The target is a putative pre-16S rRNA nuclease from Caldanaerobacter subterraneus subsp. tengcongensis.

Target sequence: MRVLGLDVGDKTIGVAISDVSSTIAQGITTIRRKSFVEDVKAIEEIVKKYSVEKVVVGLPKNMNGSIGPQGEKVIKFGEKLREVLRIPVVFWDERLTTLQAERFLIEGVDMSRGKRKKVIDKLAATIILQSYLDSQKNS

Starting nanobody, numbered sequentially along the chain: QVQLQESGGGLVQPGGSLRLSCAASGSISSLSNMGWYRQAPGKQREPVAISFFYGYLYYAEPVKGRFTISRDNAQNKVYLQMNSLKPEDTAVYYCWLHDFEDPEESWGQGTQVTVSS

Backbone model:
């Protein structure tokens, strides 16, 4: 089954997708947010195009594990996605994923700051989804 | 365009070792994931080991502790060291490359690995 991973930010949504065996995550696009309705519709089109059967949404938490205002927005968005898509939508802890993505791009890959920003959202979504997929095979 | 050429397959006894090699040529991005898939007769192609450009290493559960992926970015090569081989490892092994910013995947032609006494 294909699984979709989302990094829901204020201005953009990073999108990653799994292979058909739910093993390897890859980034596919970044959605520039417009409105709640338009954002959900864009995700629905991707779900249909790739025959996605589950959506994983990164859940930003405070370092102590509590849910802050951004996490509450993400939960509301994910709950609406579940209602519209009628497929499982699960939340996955994304603490430090953006920092991890930046660190890998700065330390592991020599690229310009401008290109780095274009890649970060897709990479964050990829790391979220890959972490989820790995947890399902080991637990 | 990226071209992938595998080598190092063959026939080996159970418990033996093989080292697969893949050379990539063409326009290869620094954001490329590289790795190995395999396909046994009558089964779907499955990932075996992947070296992600951001440092993460994936291993399929059946090969953990026995197989080691490594890569030489200067030569655009990826290797799979396969130790303690079992009959269940018999498959065609494919080199795989995916540029993180390109939706298309690249595949080698495959190399046969046969583990039999």
């Amino acid at each position: 089954m294909r699984v979709l991973g989302l990094d829901v930010g204020d201005k953009t949504i990073g999108v990653a997708i799994s292979d058909v065996s739910s093993t390897i995550a890859q980034g596919i696009t970044t959605i520039r947010r417009k409105s709640f309705v338009e954002d959900v519709k864009a995700i629905e089109e991707i779900v249909k195009k790739y025959s996605v059967e589950k959506v994983v949404v990164g859940l930003p938490k405070n370092m102590n594990g509590s849910i802050g205002p951004q996490g509450e927005k993400v939960i509301k968005f994910g709950e609406k996605l579940r209602e519209v898509l009628r497929i499982p939508v699960v939340f996955w802890d994304e603490r430090l994923t953006t920092l991890q993505a930046e660190r890998f791009l700065i330390e592991g890959v020599d690229m310009s700051r401008g290109k780095r920003k274009k890649v970060i959202d897709k990479l964050a979504a990829t790391i979220i989804l890959q972490s989820y997929l790995d947890s399902q095979k080991n637990s | 365009q990226v071209q992938l050429q595998e080598s190092g397959g063959g026939l080996v006894q159970p418990g033996g070792s093989l080292r697969l090699s893949c050379a990539a040529s063409g326009s290869i991005s620094s954001l490329s994931n590289m790795g190995w898939y395999r396909q046994a007769p009558g089964k779907q192609r499955e990932p075996v080991a992947i070296s992600f450009f951001y440092g993460y290493l994936y291993y399929a559960e059946p090969v953990k502790g026995r197989f080691t992926i490594s890569r030489d970015n200067a030569q655009n090569k990826v290797y799979l060291q396969m130790n303690s081989l079992k009959p269940e490892d018999t498959a065609v092994y494919y080199c795989w490359l995916h540029d993180f910013e390109d939706p298309e995947e690249s595949w080698g032609q495959g190399t046969q690995v046969t583990v039999s006494s």

All structures and binding changes described here are computational predictions, not experimental observations.

The first mutant carries Y54P in the binder's CDR2, where Tyr54 packs against target Phe104 and Leu123. Introducing Y54P lowers the predicted affinity. No reliable pose emerges; proline may both remove useful packing and strain the loop.

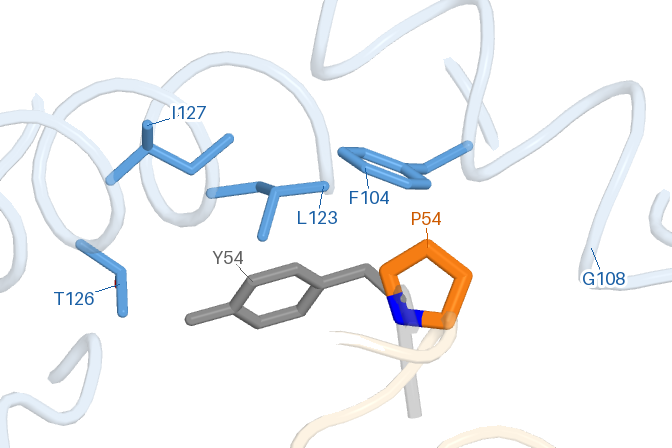
Y54P overlaid on the earlier pose near Phe104 and Leu123, with the old side chain gray, the new one orange and target residues blue. Here and below, any dashes link polar atoms that lie close in one sampled model; the text goes by what most predictions agree on, which may be fewer bonds.

Y58D replaces a CDR2 tyrosine that rests on target Thr23 and Ile24. This mutation counts as a loss for predicted binding. Its pose is uncertain, but a short, charged aspartate is probably a poor cover for the nonpolar Ile24.

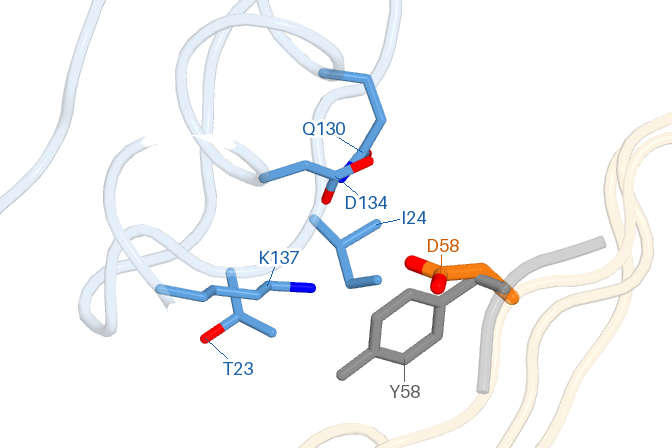
Y58D near target Thr23 and Ile24.

The next mutant combines S30R, I50D, Y54F and Y56F. Ser30 in CDR1 grazes target Val109; in CDR2, Ile50 contacts Ile24, Tyr54 contacts Phe104 and Leu123, and Tyr56 packs on Gln130 and hydrogen-bonds to Asp134. The mutant is modelled to bind more loosely than the current lead, still the starting sequence. It cannot be placed reliably. Charges beside nonpolar residues and removal of the Tyr56 hydroxyl are both plausible causes.

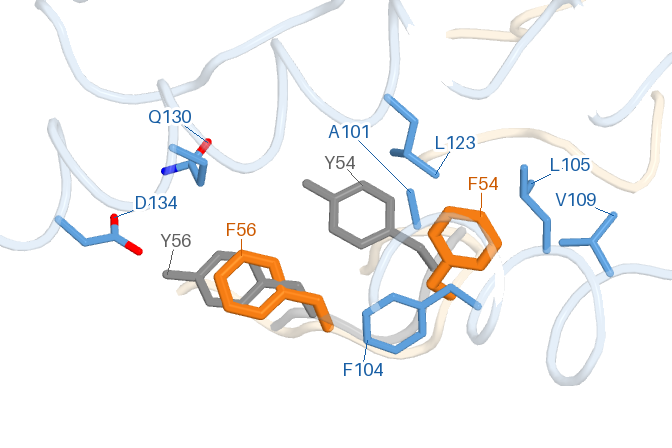
Y54F and Y56F overlaid on the earlier pose near target Phe104, Leu123, Gln130 and Asp134.

I50F, Y56H and Y58K alter the CDR2 residues facing target Thr23, Ile24, Gln130 and Asp134, while F100Q replaces a CDR3 ring lying against Gly27, Val119, Lys122 and Leu123. In this binder, the combination reduces predicted binding. No dependable pose results, and the loss of several aromatic contacts may be responsible.

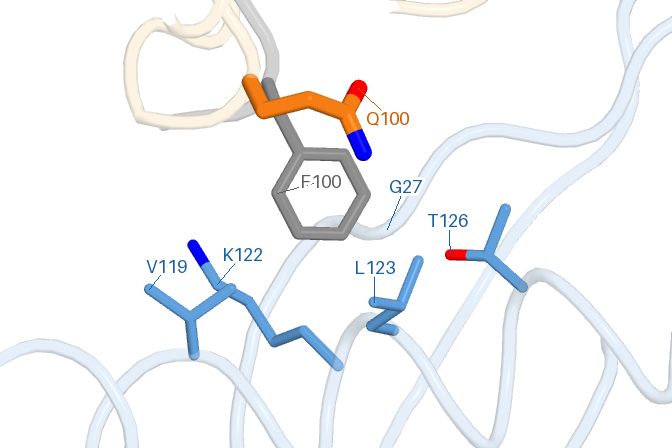
F100Q overlaid on the earlier pose near target Gly27, Val119, Lys122 and Leu123.

Y54H puts a smaller, more polar ring in place of the tyrosine against target Phe104 and Leu123. It tends to worsen computed binding. The pose is again unresolved, and histidine may suit this nonpolar surface less well.

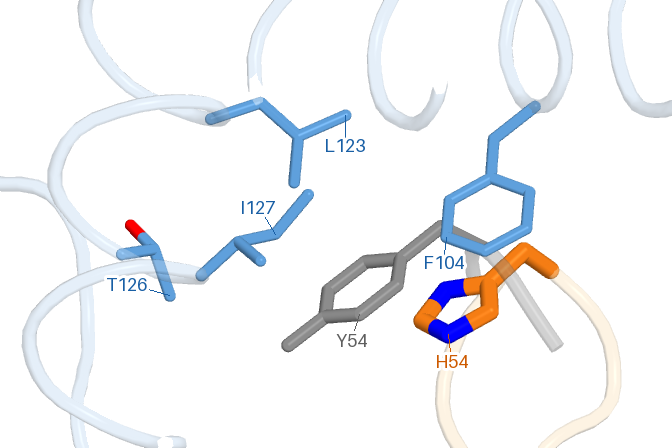
Y54H near target Phe104 and Leu123.

F53L changes the neighboring CDR2 residue, which packs on target Leu105, Val109 and Leu123. Introducing it raises the predicted affinity, and the mutant becomes the current lead. Leu53 contacts Phe104 and Leu123. Binder Phe52 also reaches Gln130, and binder His98 hydrogen-bonds to the backbone of Gly27, which Phe100 no longer touches. The smaller hydrophobic side chain may let the loops settle more closely.

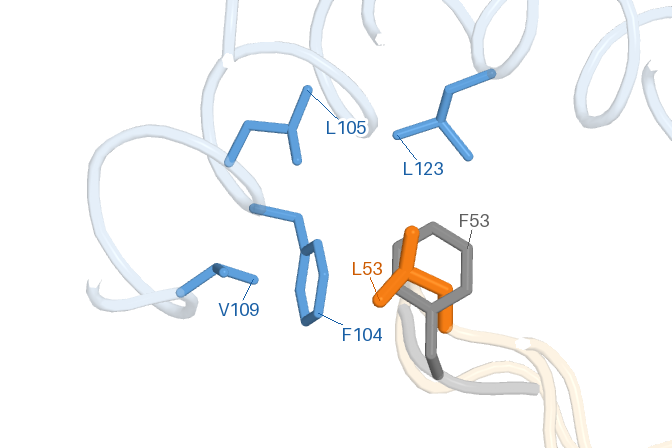
F53L among target Phe104, Leu105, Val109 and Leu123.

P103A replaces a CDR3 proline that has no persistent target contact. The prediction makes this a winner, and it is carried forward. Ala103 packs on target Ile28, and binder Glu101 gains a backbone hydrogen bond to Lys122, although Tyr54 leaves Phe104. Removing the proline ring plausibly frees CDR3 to adjust.

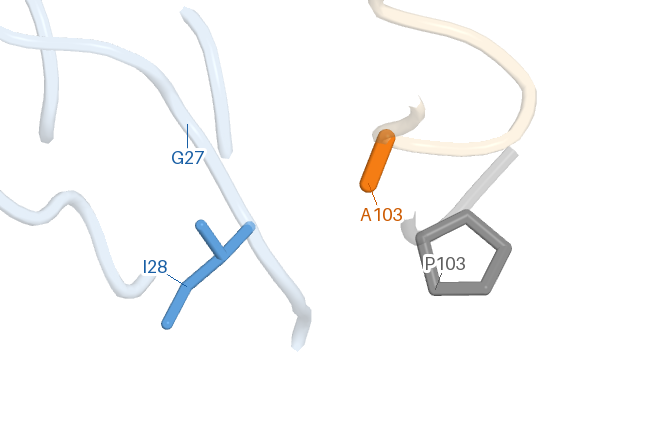
P103A beside target Gly27 and Ile28.

L31V, L53I, H98Y and F100I are tested together. Leu31 in CDR1 touches target Val109, Met111 and Val119; Leu53 touches Phe104 and Leu123; His98 packs on Gln26 and Gly27 and bonds to the latter's backbone; and Phe100 contacts Lys122, Leu123 and Thr126. The mutant is predicted to bind more tightly and becomes the current lead. Val31 adds Leu105, Ile53 retains only Phe104, Tyr98 keeps the Gln26 packing and Gly27 bond, and Ile100 keeps only a backbone hydrogen bond to Lys122. With much packing lost, the contacts do not explain the gain, and no single mutation can be credited.

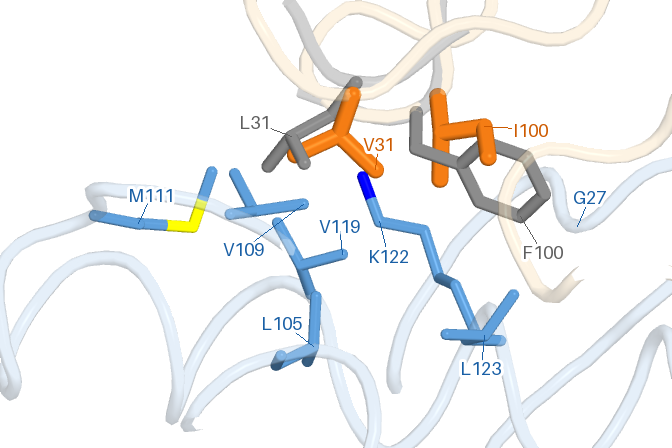
L31V and F100I near target Leu105, Val109, Met111, Val119 and Lys122.

Y54T, W96V, Y98Q and A103Y follow. Tyr54 now lies against target Leu123 and Ile127; in CDR3, Trp96 and Tyr98 pack on Gln26, Tyr98 bonds to Gly27, and Ala103 touches Ile28. In this binder, the set sharply reduces predicted binding. No credible pose is found, perhaps because aromatic packing is stripped away while bulk is added beside Ile28.

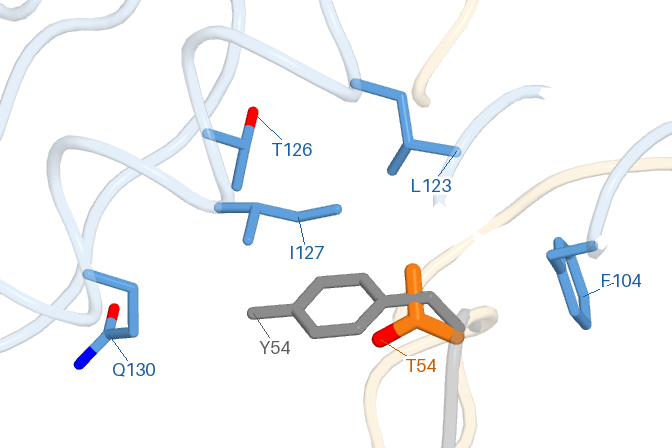
Y54T overlaid on the earlier pose near target Leu123 and Ile127.

Y54G alone removes the side chain packed against target Leu123 and Ile127. It worsens computed binding substantially. Gly54 merely brushes Gln100 and Phe104, and binder Phe52 loses its contact with Ile24. In this background, apparently nothing compensates for the missing ring.

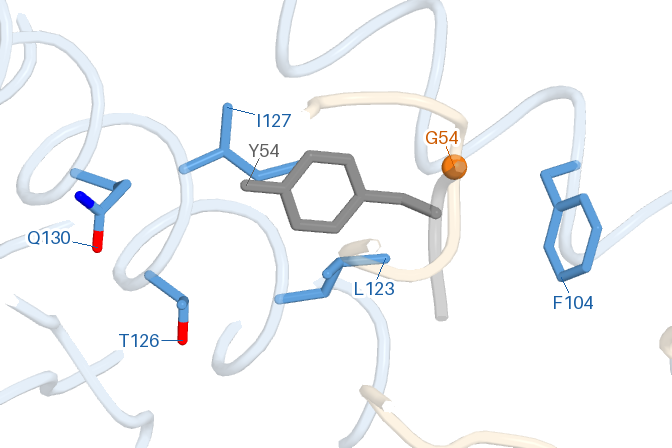
Y54G near target Phe104, Leu123 and Ile127.

Y54F removes only the hydroxyl from that same tyrosine. Introducing it lowers the predicted affinity. Phe54 keeps target Ile127 but exchanges Leu123 for Thr126. The shift may matter, though no lost hydrogen bond accounts for the result.

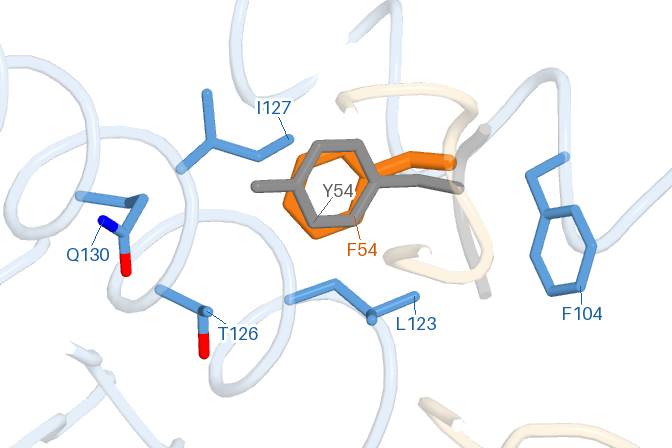
Y54F near target Leu123, Thr126 and Ile127.

Another mutant combines F52Y, I53L, Y54G and W96Y. Phe52 packs on target Ile24, Thr126 and Gln130, Ile53 on Phe104, Tyr54 on Leu123 and Ile127, and Trp96 on Gln26. The combination is a predicted winner and becomes the current lead. Tyr52 hydrogen-bonds to Gln130 and the Ala25 backbone while packing on Thr126, Ile127 and Gln130. Leu53 regains Leu123, Tyr96 hydrogen-bonds to Gln26, and Gly54 only grazes Gln100. Elsewhere in the binder, Tyr56 gains Ile127 and Ser131, Ile100 gains Val119, and Ile50 leaves Ile24. Since Y54G alone is strongly unfavorable, the other mutations probably compensate, adding polar bonds and covering the surface Tyr54 vacates.

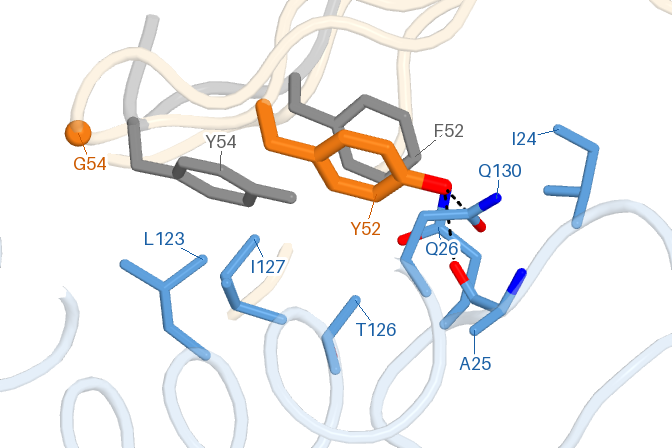
F52Y and Y54G near target Ala25, Leu123, Thr126, Ile127 and Gln130.

V31M, N33T, Y58Q and E101W span all three loops. Val31 contacts target Val109, Met111 and Val119; Asn33 hydrogen-bonds to Gln26; Tyr58 covers Thr23 and Ile24; and Glu101 forms a salt bridge with Lys115 and a backbone bond to Lys122. This mutant is expected to bind far more loosely. Its pose is undetermined, but disturbing several separate anchors at once is a likely cause.

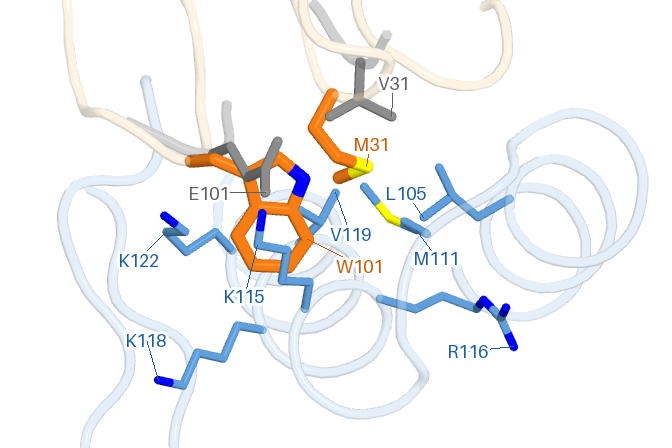
E101W and V31M overlaid on the earlier pose near target Met111, Lys115, Val119 and Lys122.

Y52R replaces the tyrosine that links target Ala25 to Thr126, Ile127 and Gln130. In this binder, it greatly reduces predicted binding. Arg52 keeps only its packing and hydrogen bond with Gln130. Binder Tyr56 trades Ile127 for Phe104 and Ile100 gains Leu123, but Val31 loses Val119 and Asn33 loses Gln26. A flexible, charged chain seems unable to substitute for the ring, and the wider interface shifts.

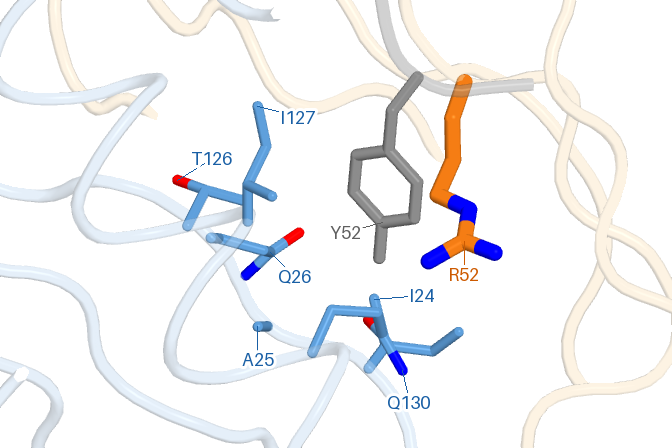
Y52R near target Ala25, Thr126, Ile127 and Gln130.

V31I, L53F, I100F and A103D each enlarge a side chain. Val31 faces target Val109, Met111 and Val119, Leu53 faces Phe104 and Leu123, Ile100 contacts Val119 and Lys122, and Ala103 touches Ile28. Together they worsen computed binding markedly. No trustworthy pose is obtained; crowding, or a charge beside Ile28, could be responsible.

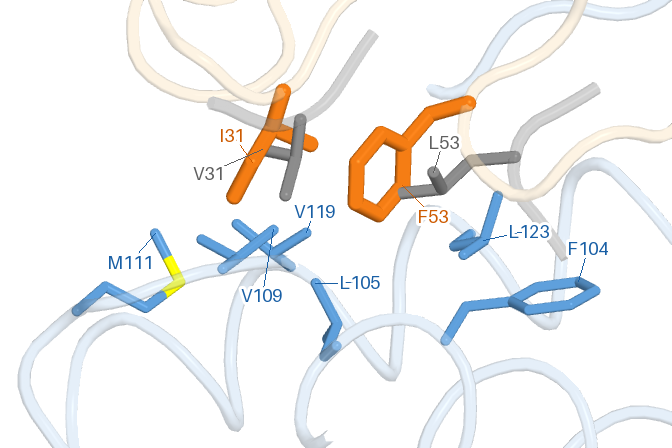
V31I and L53F near target Phe104, Val109, Met111, Val119 and Leu123.

E101Y replaces the CDR3 glutamate paired with target Lys115. Introducing it leaves the predicted affinity about the same, and the current lead is retained. Tyr101 packs on Lys115, Lys118 and Val119 and preserves the backbone bond to Lys122, so added packing may offset the lost salt bridge.

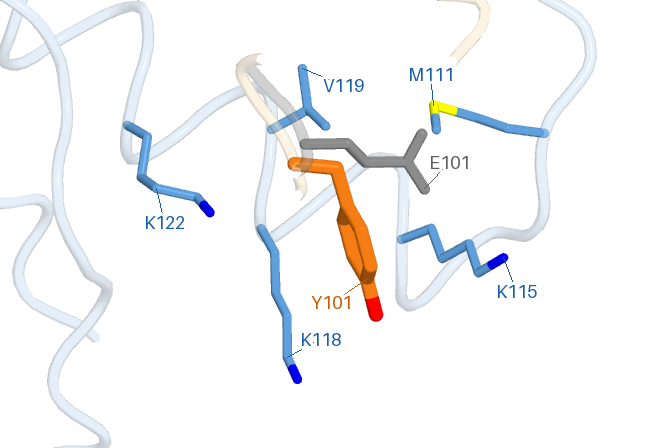
E101Y near target Lys115, Lys118, Val119 and Lys122.

Y52R, L53F, G54V and Y96H are combined next. Tyr52 bonds to target Ala25 and Gln130, Leu53 packs on Phe104 and Leu123, Gly54 skims Gln100, and Tyr96 bonds to Gln26. The set is a heavy loss for predicted binding and gives no reliable pose. Y52R is strongly unfavorable alone and may be sufficient explanation.

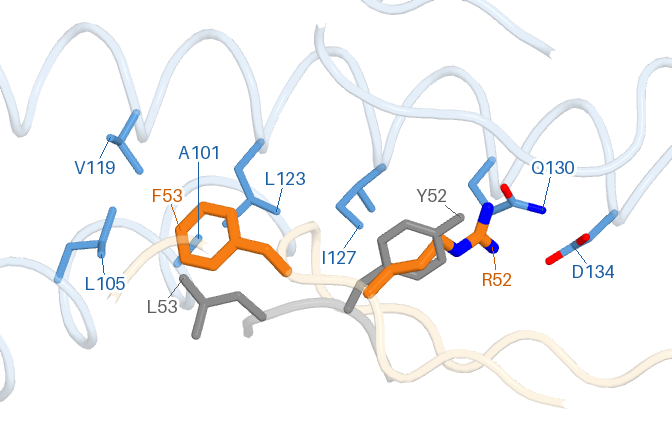
Y52R and L53F overlaid on the earlier pose near target Leu123, Ile127 and Gln130.

The best design carries L31V, F52Y, F53L, Y54G, W96Y, H98Y, F100I and P103A. It has a confidently modelled interface and is predicted to bind far better than the starting nanobody.

Final sequence: QVQLQESGGGLVQPGGSLRLSCAASGSISSVSNMGWYRQAPGKQREPVAISYLGGYLYYAEPVKGRFTISRDNAQNKVYLQMNSLKPEDTAVYYCYLYDIEDAEESWGQGTQVTVSS

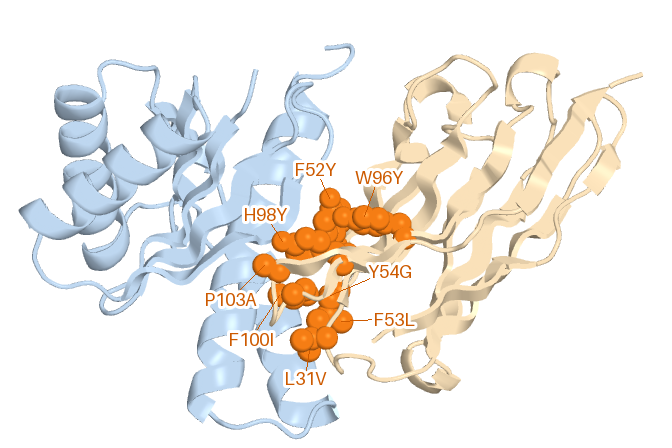
The final complex, with the target pale blue, the binder pale orange and side chains that differ from the start as orange spheres.

For this target, the predictions favor moderate-sized aliphatic side chains against its nonpolar helical surface and adjoining loop: binder Leu53 on Phe104 and Leu123, Val31 on Val109, Met111 and Val119, and Ile100 on Val119. They favor tyrosines where packing meets polar groups: Tyr52 between Ala25 and Gln130, Tyr56 at Asp134, Tyr58 over Thr23 and Ile24, and Tyr96 and Tyr98 along Gln26 and Gly27, supported by Asn33. Alanine is preferred to proline at binder position 103, beside target Ile28, while position 101 accepts glutamate or tyrosine near Lys115. Several of these preferences rest only on combined mutations.

The predictions disfavor arginine at binder position 52, aspartate at 58 and phenylalanine at 53. Every lone replacement tried for Tyr54 is also unfavorable, and glycine is accommodated there only alongside other mutations that appear to take over its contacts.